Reshaping a minibinder against an ArsR family regulator

Our target was an ArsR family transcriptional regulator from a Nitrososphaeria archaeon, with this sequence: MPKGYSEPLILKTLLNAPLTVSQIERKTRIKKPTIYLSVNRLRRKGLIKAGRERRNKRWMLTQKGRIAAKNRILGERIVSRMINQLRKALSLGISMREIERMVLSKK

The starting design was a minibinder of 79 residues: DLAALLRANIRAIRKIIRLQRQLDAAFDRKEEGEVEEADEEADSVLSRLQDNNPIAYTIRREFGEALERLARRRRRRRR

The two are predicted to dock like this:
Amino acid sequence: MPKGYSEPLILKTLLNAPLTVSQIERKTRIKKPTIYLSVNRLRRKGLIKAGRERRNKRWMLTQKGRIAAKNRILGERIVSRMINQLRKALSLGISMREIERMVLSKK
Amino acid sequence: DLAALLRANIRAIRKIIRLQRQLDAAFDRKEEGEVEEADEEADSVLSRLQDNNPIAYTIRREFGEALERLARRRRRRRR
């Protein structure tokens, strides 16, 4: 299923602290209607849970949500660093033909 | 040497991307109501991500260090 940018960003934002919807809006710049939809989907996935407040609940990661958020951040960081490293390699004159050969090698 | 590190790095990243896509799909099925089977798959994939992310990080770091050595060698050749 295609997903908007909202769910991963909200999940990662909650890694720092439990937050209300207004605080999530402030930190992510996602508009409240989208946040309400995303939070409901994240709750149904078991990745976040509501705090005990009756009004203006703080949302927080479940244990599974915390593990998922941390691993997504690490994976994204690894990919971003690799892209930068490939750009560096190209600027140093490493041939695209050599890179392609390495990728196409089956052994 | 550099080629071997690049190949290892690409393989590790592809695995992390594949596992992340599998995890997202499992969570989507759970949200859609296929809870029990999706939970088991999600837990398995999370465990594999936890194992594989540190490995990928290490390989990427080693590749970066190799690139740094190459950059120093190229600067000296321009002199």

The site was a long, mostly helical surface of the target. Its middle was nonpolar, built from I78, V79 and M82, and led on to L92, I99, M102 and V103. One end was basic, with R41, R44, K45, K64 and R72. The binder laid two helices along this surface, meeting the middle with hydrophobic side chains and the basic end with acidic ones.

Every structure and outcome here was predicted by computer, and none was tested in the laboratory. Each step made one substitution in the reference, meaning the best design up to that point, which to begin with was the starting design.

We began with R60L, in the binder's second helix. The arginine lay against the target's I78 and R81, despite sharing a charge with the latter, and made a backbone hydrogen bond with Q85. With R60L in place, the binder was predicted to underperform the reference by a wide margin. It could no longer be placed reliably on the target. Leucine removed the charge clash, but it probably lacked the reach and polar tip that suited this partly polar spot.

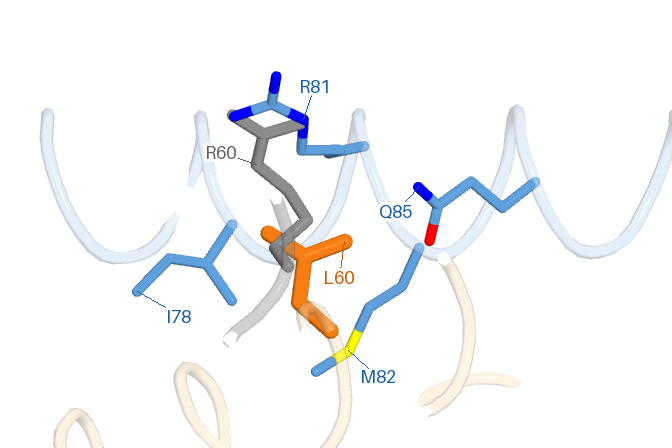
R60L beside target I78, R81, M82 and Q85, with the old side chain gray, the new one orange and the target's residues blue. Here and below, any dashes link polar atoms that lie close in one sampled model; the discussion ignores those that don't recur across predictions.

Next came R7N, in the first helix, where the arginine hydrogen-bonded to the backbone of the target's M102. After R7N, the modelled binder held on much more loosely than the reference did. Its position on the target became uncertain. Asparagine can also donate a hydrogen bond, but it may have been too short to span the gap.

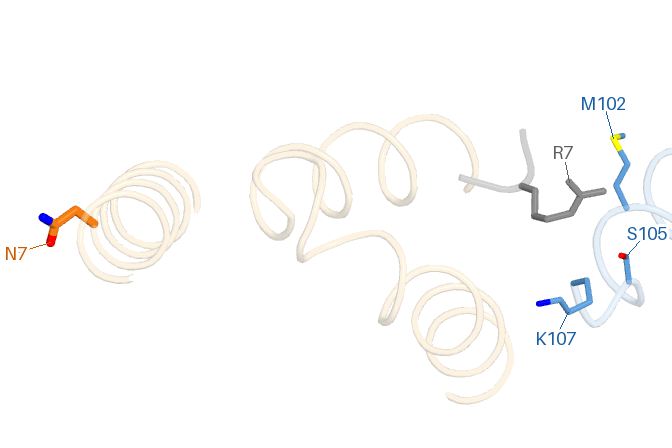
R7N, overlaid on the earlier pose, with target M102, S105 and K107.

Further along that helix, R14L replaced an arginine that only grazed the target's V103. This substitution impaired predicted binding. The leucine found no lasting partner, and elsewhere binder L6, F27 and L67 lost touch with target M102, A68 and K88, respectively. Such scattered losses suggested a small shift of the whole binder, though the contacts didn't reveal its cause.

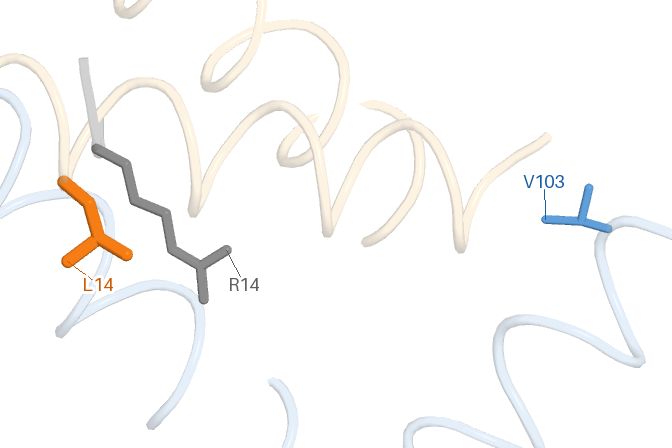
R14L near target V103.

N53S took us back to the second helix. The asparagine hydrogen-bonded to both the backbone and side chain of the target's N71 and rested on L74. In the prediction, N53S rendered the binder far less sticky toward the target. No dependable arrangement of the pair emerged. Serine is polar too, so the likely trouble was its size, which would have left it short of this stretch of target helix.

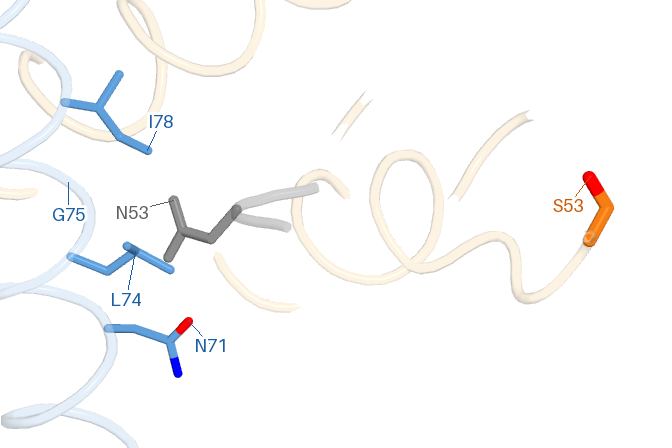
N53S, overlaid on the earlier pose, with target N71, L74, G75 and I78.

L23A shortened a first-helix leucine that just brushed the target's A68. Computed binding by the L23A variant trailed far behind that of the reference. The binder had no well-defined placement, and so faint a contact hardly explained that. Perhaps the leucine supported the binder's own fold, or braced neighbors such as F27.

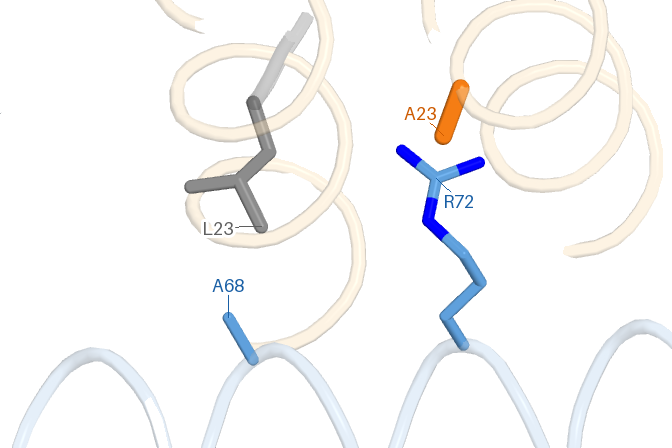
L23A, overlaid on the earlier pose, with target A68 and R72.

Near the binder's N terminus, A3R replaced an alanine that sat against the target's M102. With A3R in place, the binder outperformed the reference in the prediction, and it became the new reference. The arginine kept the M102 contact and formed a salt bridge with target E98, although it also approached the like-charged R101. Binder R11 picked up target K107, while binder L6 let go of I99. The gain plausibly came from a side chain whose stem could cover the methionine while its tip reached an acid.

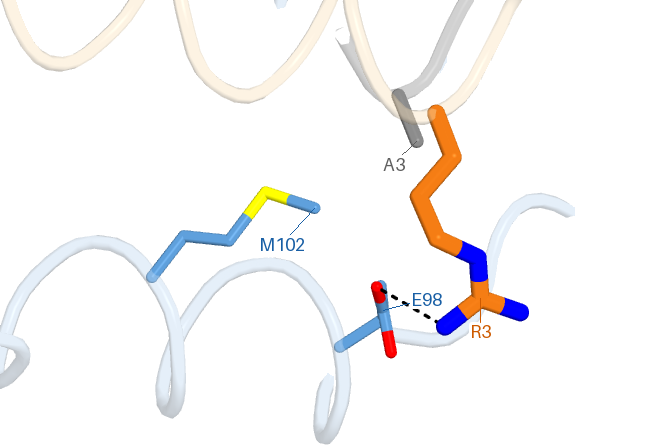
A3R with target E98 and M102.

R60K was tried on this new background, where the arginine touched the target's I78, R81, M82 and Q85. After R60K, the binder was expected to hold on about as tightly as the reference did, so the arginine stayed. Lysine gave up I78 but still lay on R81 and M82 and kept the backbone hydrogen bond with Q85. Taken with the leucine result, this suggested that the position needed a long, flexible side chain with a charged or polar end.

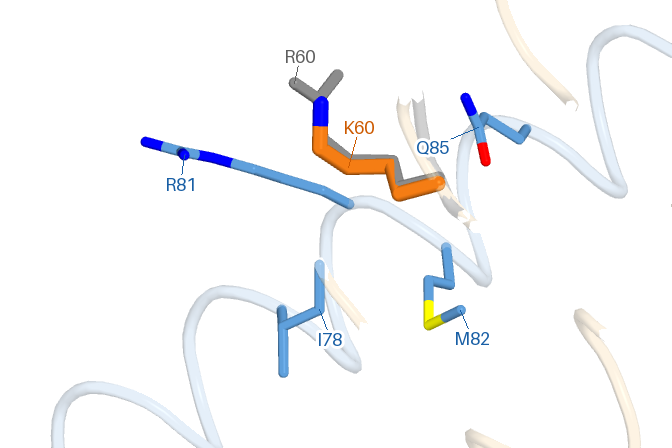
R60K with target I78, R81, M82 and Q85.

Then came R14Y, at a binder arginine that by now hydrogen-bonded to the backbone of the target's V103. The substitution didn't appreciably move predicted binding and was not kept. Tyrosine made no steady contact, and binder R11 slipped off target K107. The hydrogen bond thus seemed dispensable. Since leucine had also failed to engage the target, in an earlier background, the contacts couldn't explain why the two fared differently.

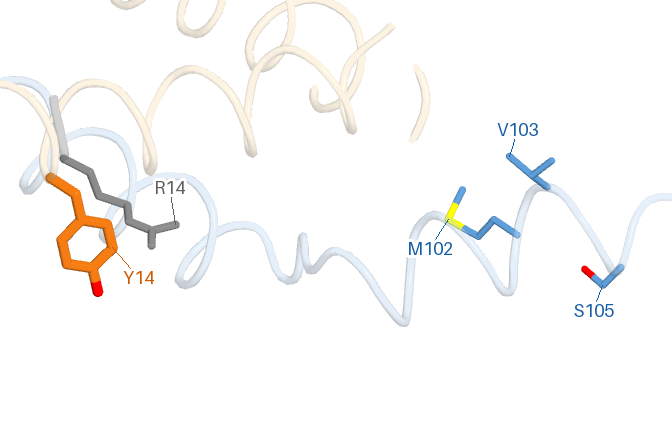
R14Y near target M102, V103 and S105.

I10W changed a first-helix isoleucine nestled against the target's L86 and V103. It rendered the modelled binder much less sticky. Tryptophan touched the same residues, and binder I16 gained target I78. However, binder N9 and R14 lost their hydrogen bonds to target Q85 and V103, and binder R11 lost K107. The large ring had probably wedged this part of the helix away from the surface.

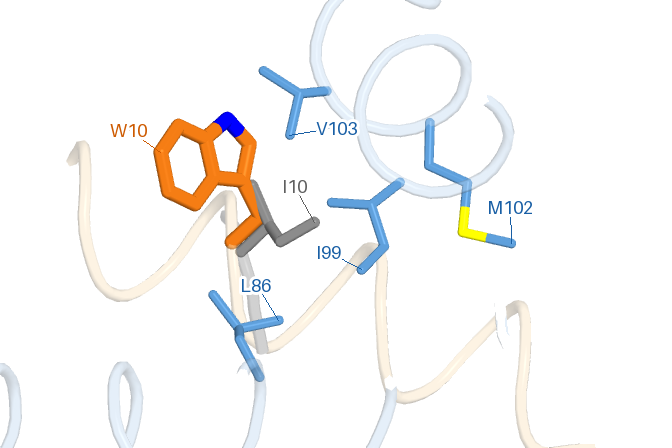
I10W among target L86, I99, M102 and V103.

Two residues along, A12L replaced a binder alanine in contact with the target's M82. Predicted binding by this variant fell well below that of the reference. Where the binder sat was left in doubt. Leucine would ordinarily be a good partner for methionine, so I suspect there was simply no room for it.

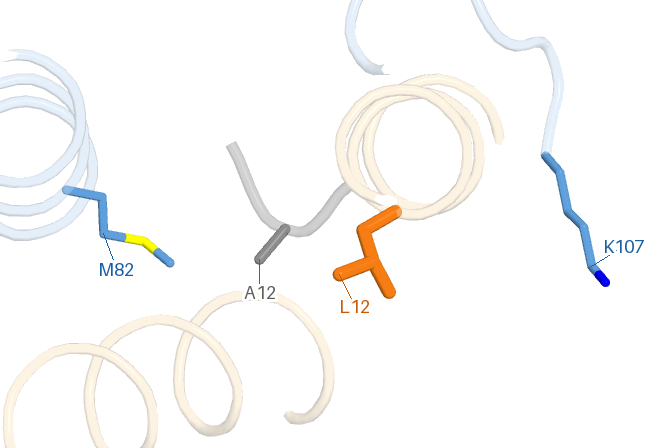
A12L, overlaid on the earlier pose, with target M82 and K107.

In the second helix, Q50N shortened a glutamine that leaned on the target's I67. With Q50N in place, the binder badly underperformed the reference in the calculation. Asparagine traded that contact for a hydrogen bond to target N71. Meanwhile, binder A56 and I59 came off target M82, and binder R60 came off I78. The new bond apparently could not make up for poorer packing along the nonpolar middle.

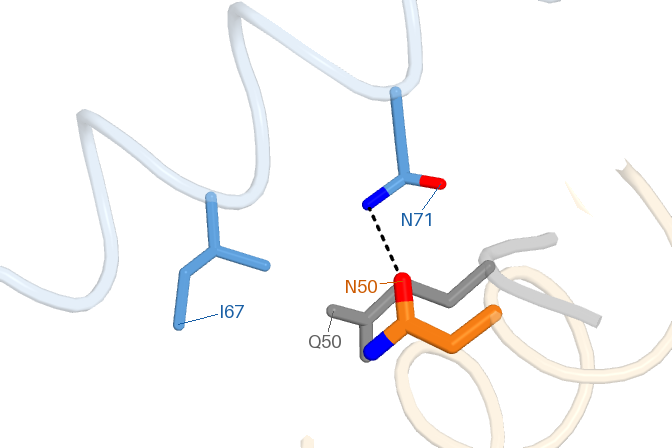
Q50N with target I67 and N71.

N53H revisited the binder asparagine that hydrogen-bonded to the backbone and side chain of the target's N71. After N53H, the binder was predicted to hold on more tightly than the reference did, and this design, carrying A3R/N53H, took over as the reference. Histidine dropped the hydrogen bonds and instead settled against target N71, L74 and G75. Binder I16 lost G75, and binder R11 lost K107. Glycine leaves a hollow on a helix surface, and a flat ring could plausibly fill it. That also fitted the poor showing of the little serine.

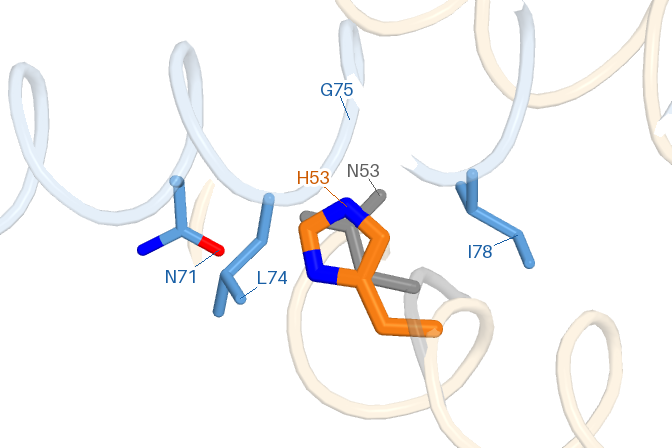
N53H with target N71, L74, G75 and I78.

At the basic end of the site, K30H replaced a binder lysine that lay on the target's K45, hydrogen-bonded to its backbone and sat near the like-charged K64. The substitution left computed binding roughly where it was, and the reference stood. Histidine kept both interactions with K45, added a hydrogen bond to the backbone of target R44 and escaped the repulsion. These tidier contacts may have counted for little at the rim of the interface.

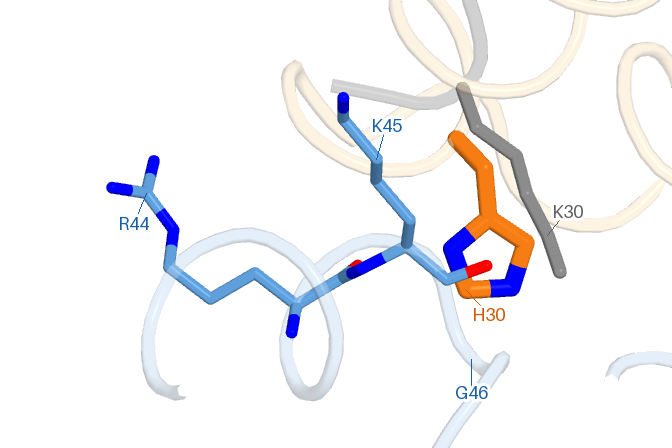
K30H with target R44, K45 and G46.

S44R altered a second-helix serine that had no regular contact with the target. In the prediction it rendered the binder no more or less sticky, and it was left behind. The arginine didn't engage the target either. Binder I16 gained target G75 and I78, binder H53 swapped N71 and G75 for I78, and binder A56 lost M82. The position presumably faced away, and the reshuffling seemed to even out.

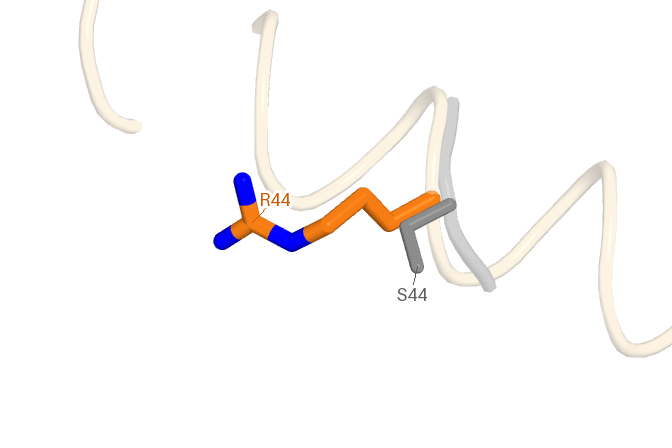
S44R, with no target residue near enough to be drawn.

Y57Q replaced a second-helix tyrosine resting on the target's I78. Modelled binding by the Y57Q variant lagged far behind that of the reference. No trustworthy placement was found for it. A thin, polar glutamine was probably a poor stand-in for a broad ring covering a hydrophobic side chain.

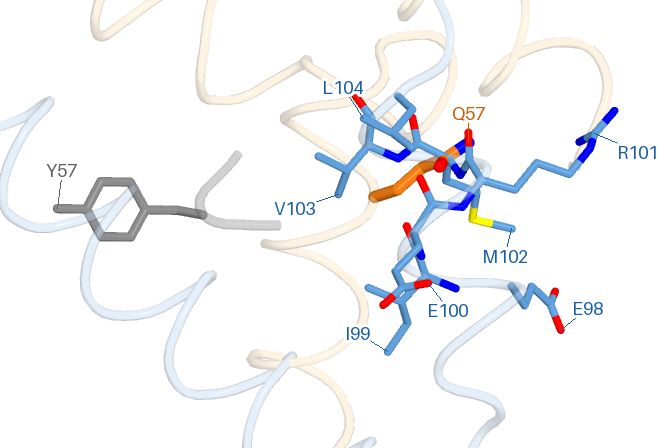
Y57Q, overlaid on the earlier pose, with target residues E98 through L104.

D28E lengthened a first-helix aspartate that formed a salt bridge with the target's K45. With D28E in place, the binder matched the reference in the prediction, and the aspartate was retained. Glutamate held K45 and also paired with target R41, while binder E31 gained a backbone hydrogen bond with target R44. But the longer acid also neared the target's E7, so attraction and repulsion may have cancelled.

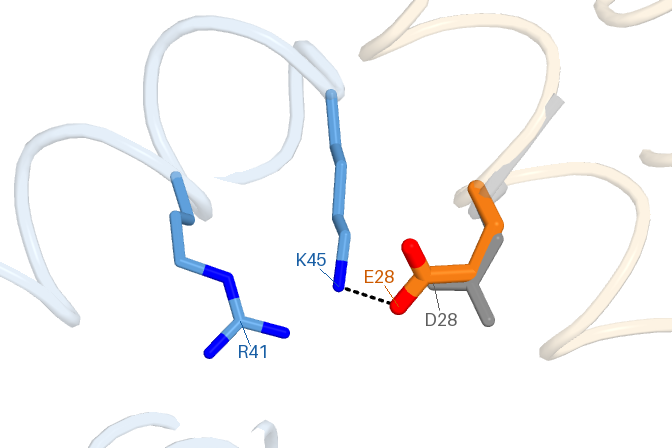
D28E with target R41 and K45.

Late in the second helix, R74Q replaced an arginine that hydrogen-bonded to the backbone of the target's L92. After R74Q, the computed hold on the target was about as tight as before, and the reference was unchanged. Glutamine made the same bond, which suggested that a flexible donor would do and the charge was optional.

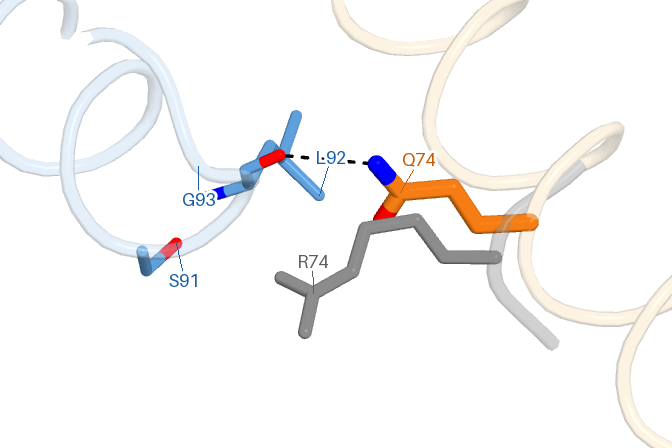
R74Q with target S91, L92 and G93.

I10V trimmed the binder isoleucine that touched the target's L86, M102 and V103. It made no real difference to predicted binding and wasn't adopted. Valine lost M102 but kept L86 and V103, and binder R14 came to rest on V103. This pocket seemed to forgive a slightly smaller branched side chain much more readily than the bulk of tryptophan.

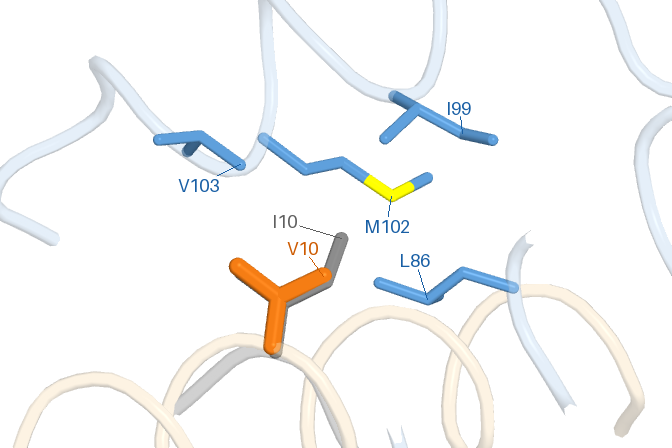
I10V among target L86, I99, M102 and V103.

R74H returned to the binder arginine bonded to the backbone of the target's L92. It rendered the binder far less sticky in the prediction, so the arginine remained. Histidine preserved the bond and even packed against L92, but binder L67 lost that same leucine, and binder L2 and A12 lost target I94 and M82. Unlike arginine or glutamine, the short, stiff ring may have made its bond only by pulling the helices out of position.

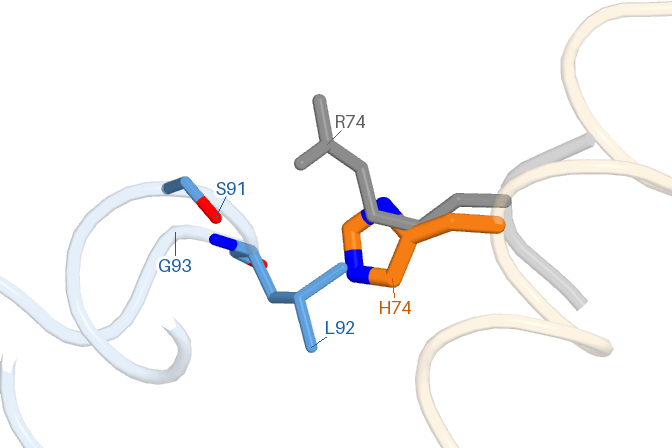
R74H with target S91, L92 and G93.

The best design overall was therefore A3R/N53H. It was predicted to bind far better than the starting design, and its modelled interface was a confident one. Here is its sequence: DLRALLRANIRAIRKIIRLQRQLDAAFDRKEEGEVEEADEEADSVLSRLQDNHPIAYTIRREFGEALERLARRRRRRRR

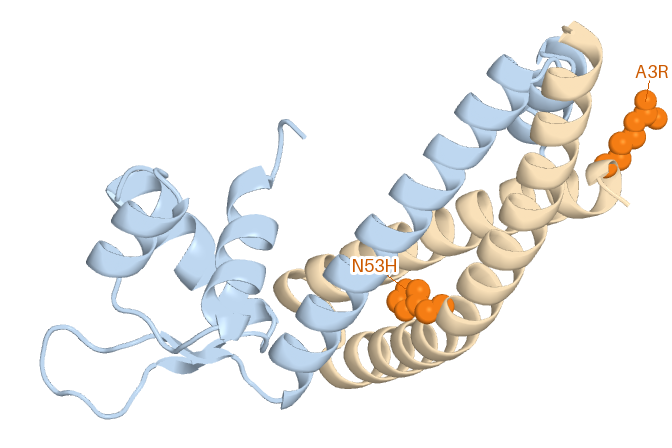
The whole final complex, with the target pale blue, the binder pale orange and the side chains changed from the start as orange spheres.

So what did this target want? The predictions favored close, well-sized packing along its nonpolar middle. On the binder, that meant a compact branched residue at 10 against target L86 and V103, a small alanine at 12 against M82, and rings at 53 and 57, over G75 and I78 respectively. Binder L23 and Q50 were best left at full length.

Around that core, they favored long side chains with polar tips: arginine at binder position 3 to reach target E98, arginine at 7 by M102, arginine or lysine at 60, and arginine or glutamine at 74 for the backbone of L92. Binder D24, D28, D39 and D43 paired with the basic end, though extra polar contacts there brought no predicted gain.

The things to avoid were bulk at binder positions 10 and 12, shortening at 7, 23, 50 and 53, glutamine at 57, leucine at 14 or 60, and histidine at 74. A new local contact was a poor bargain in these predictions when it came with a loss of packing on the target's M82.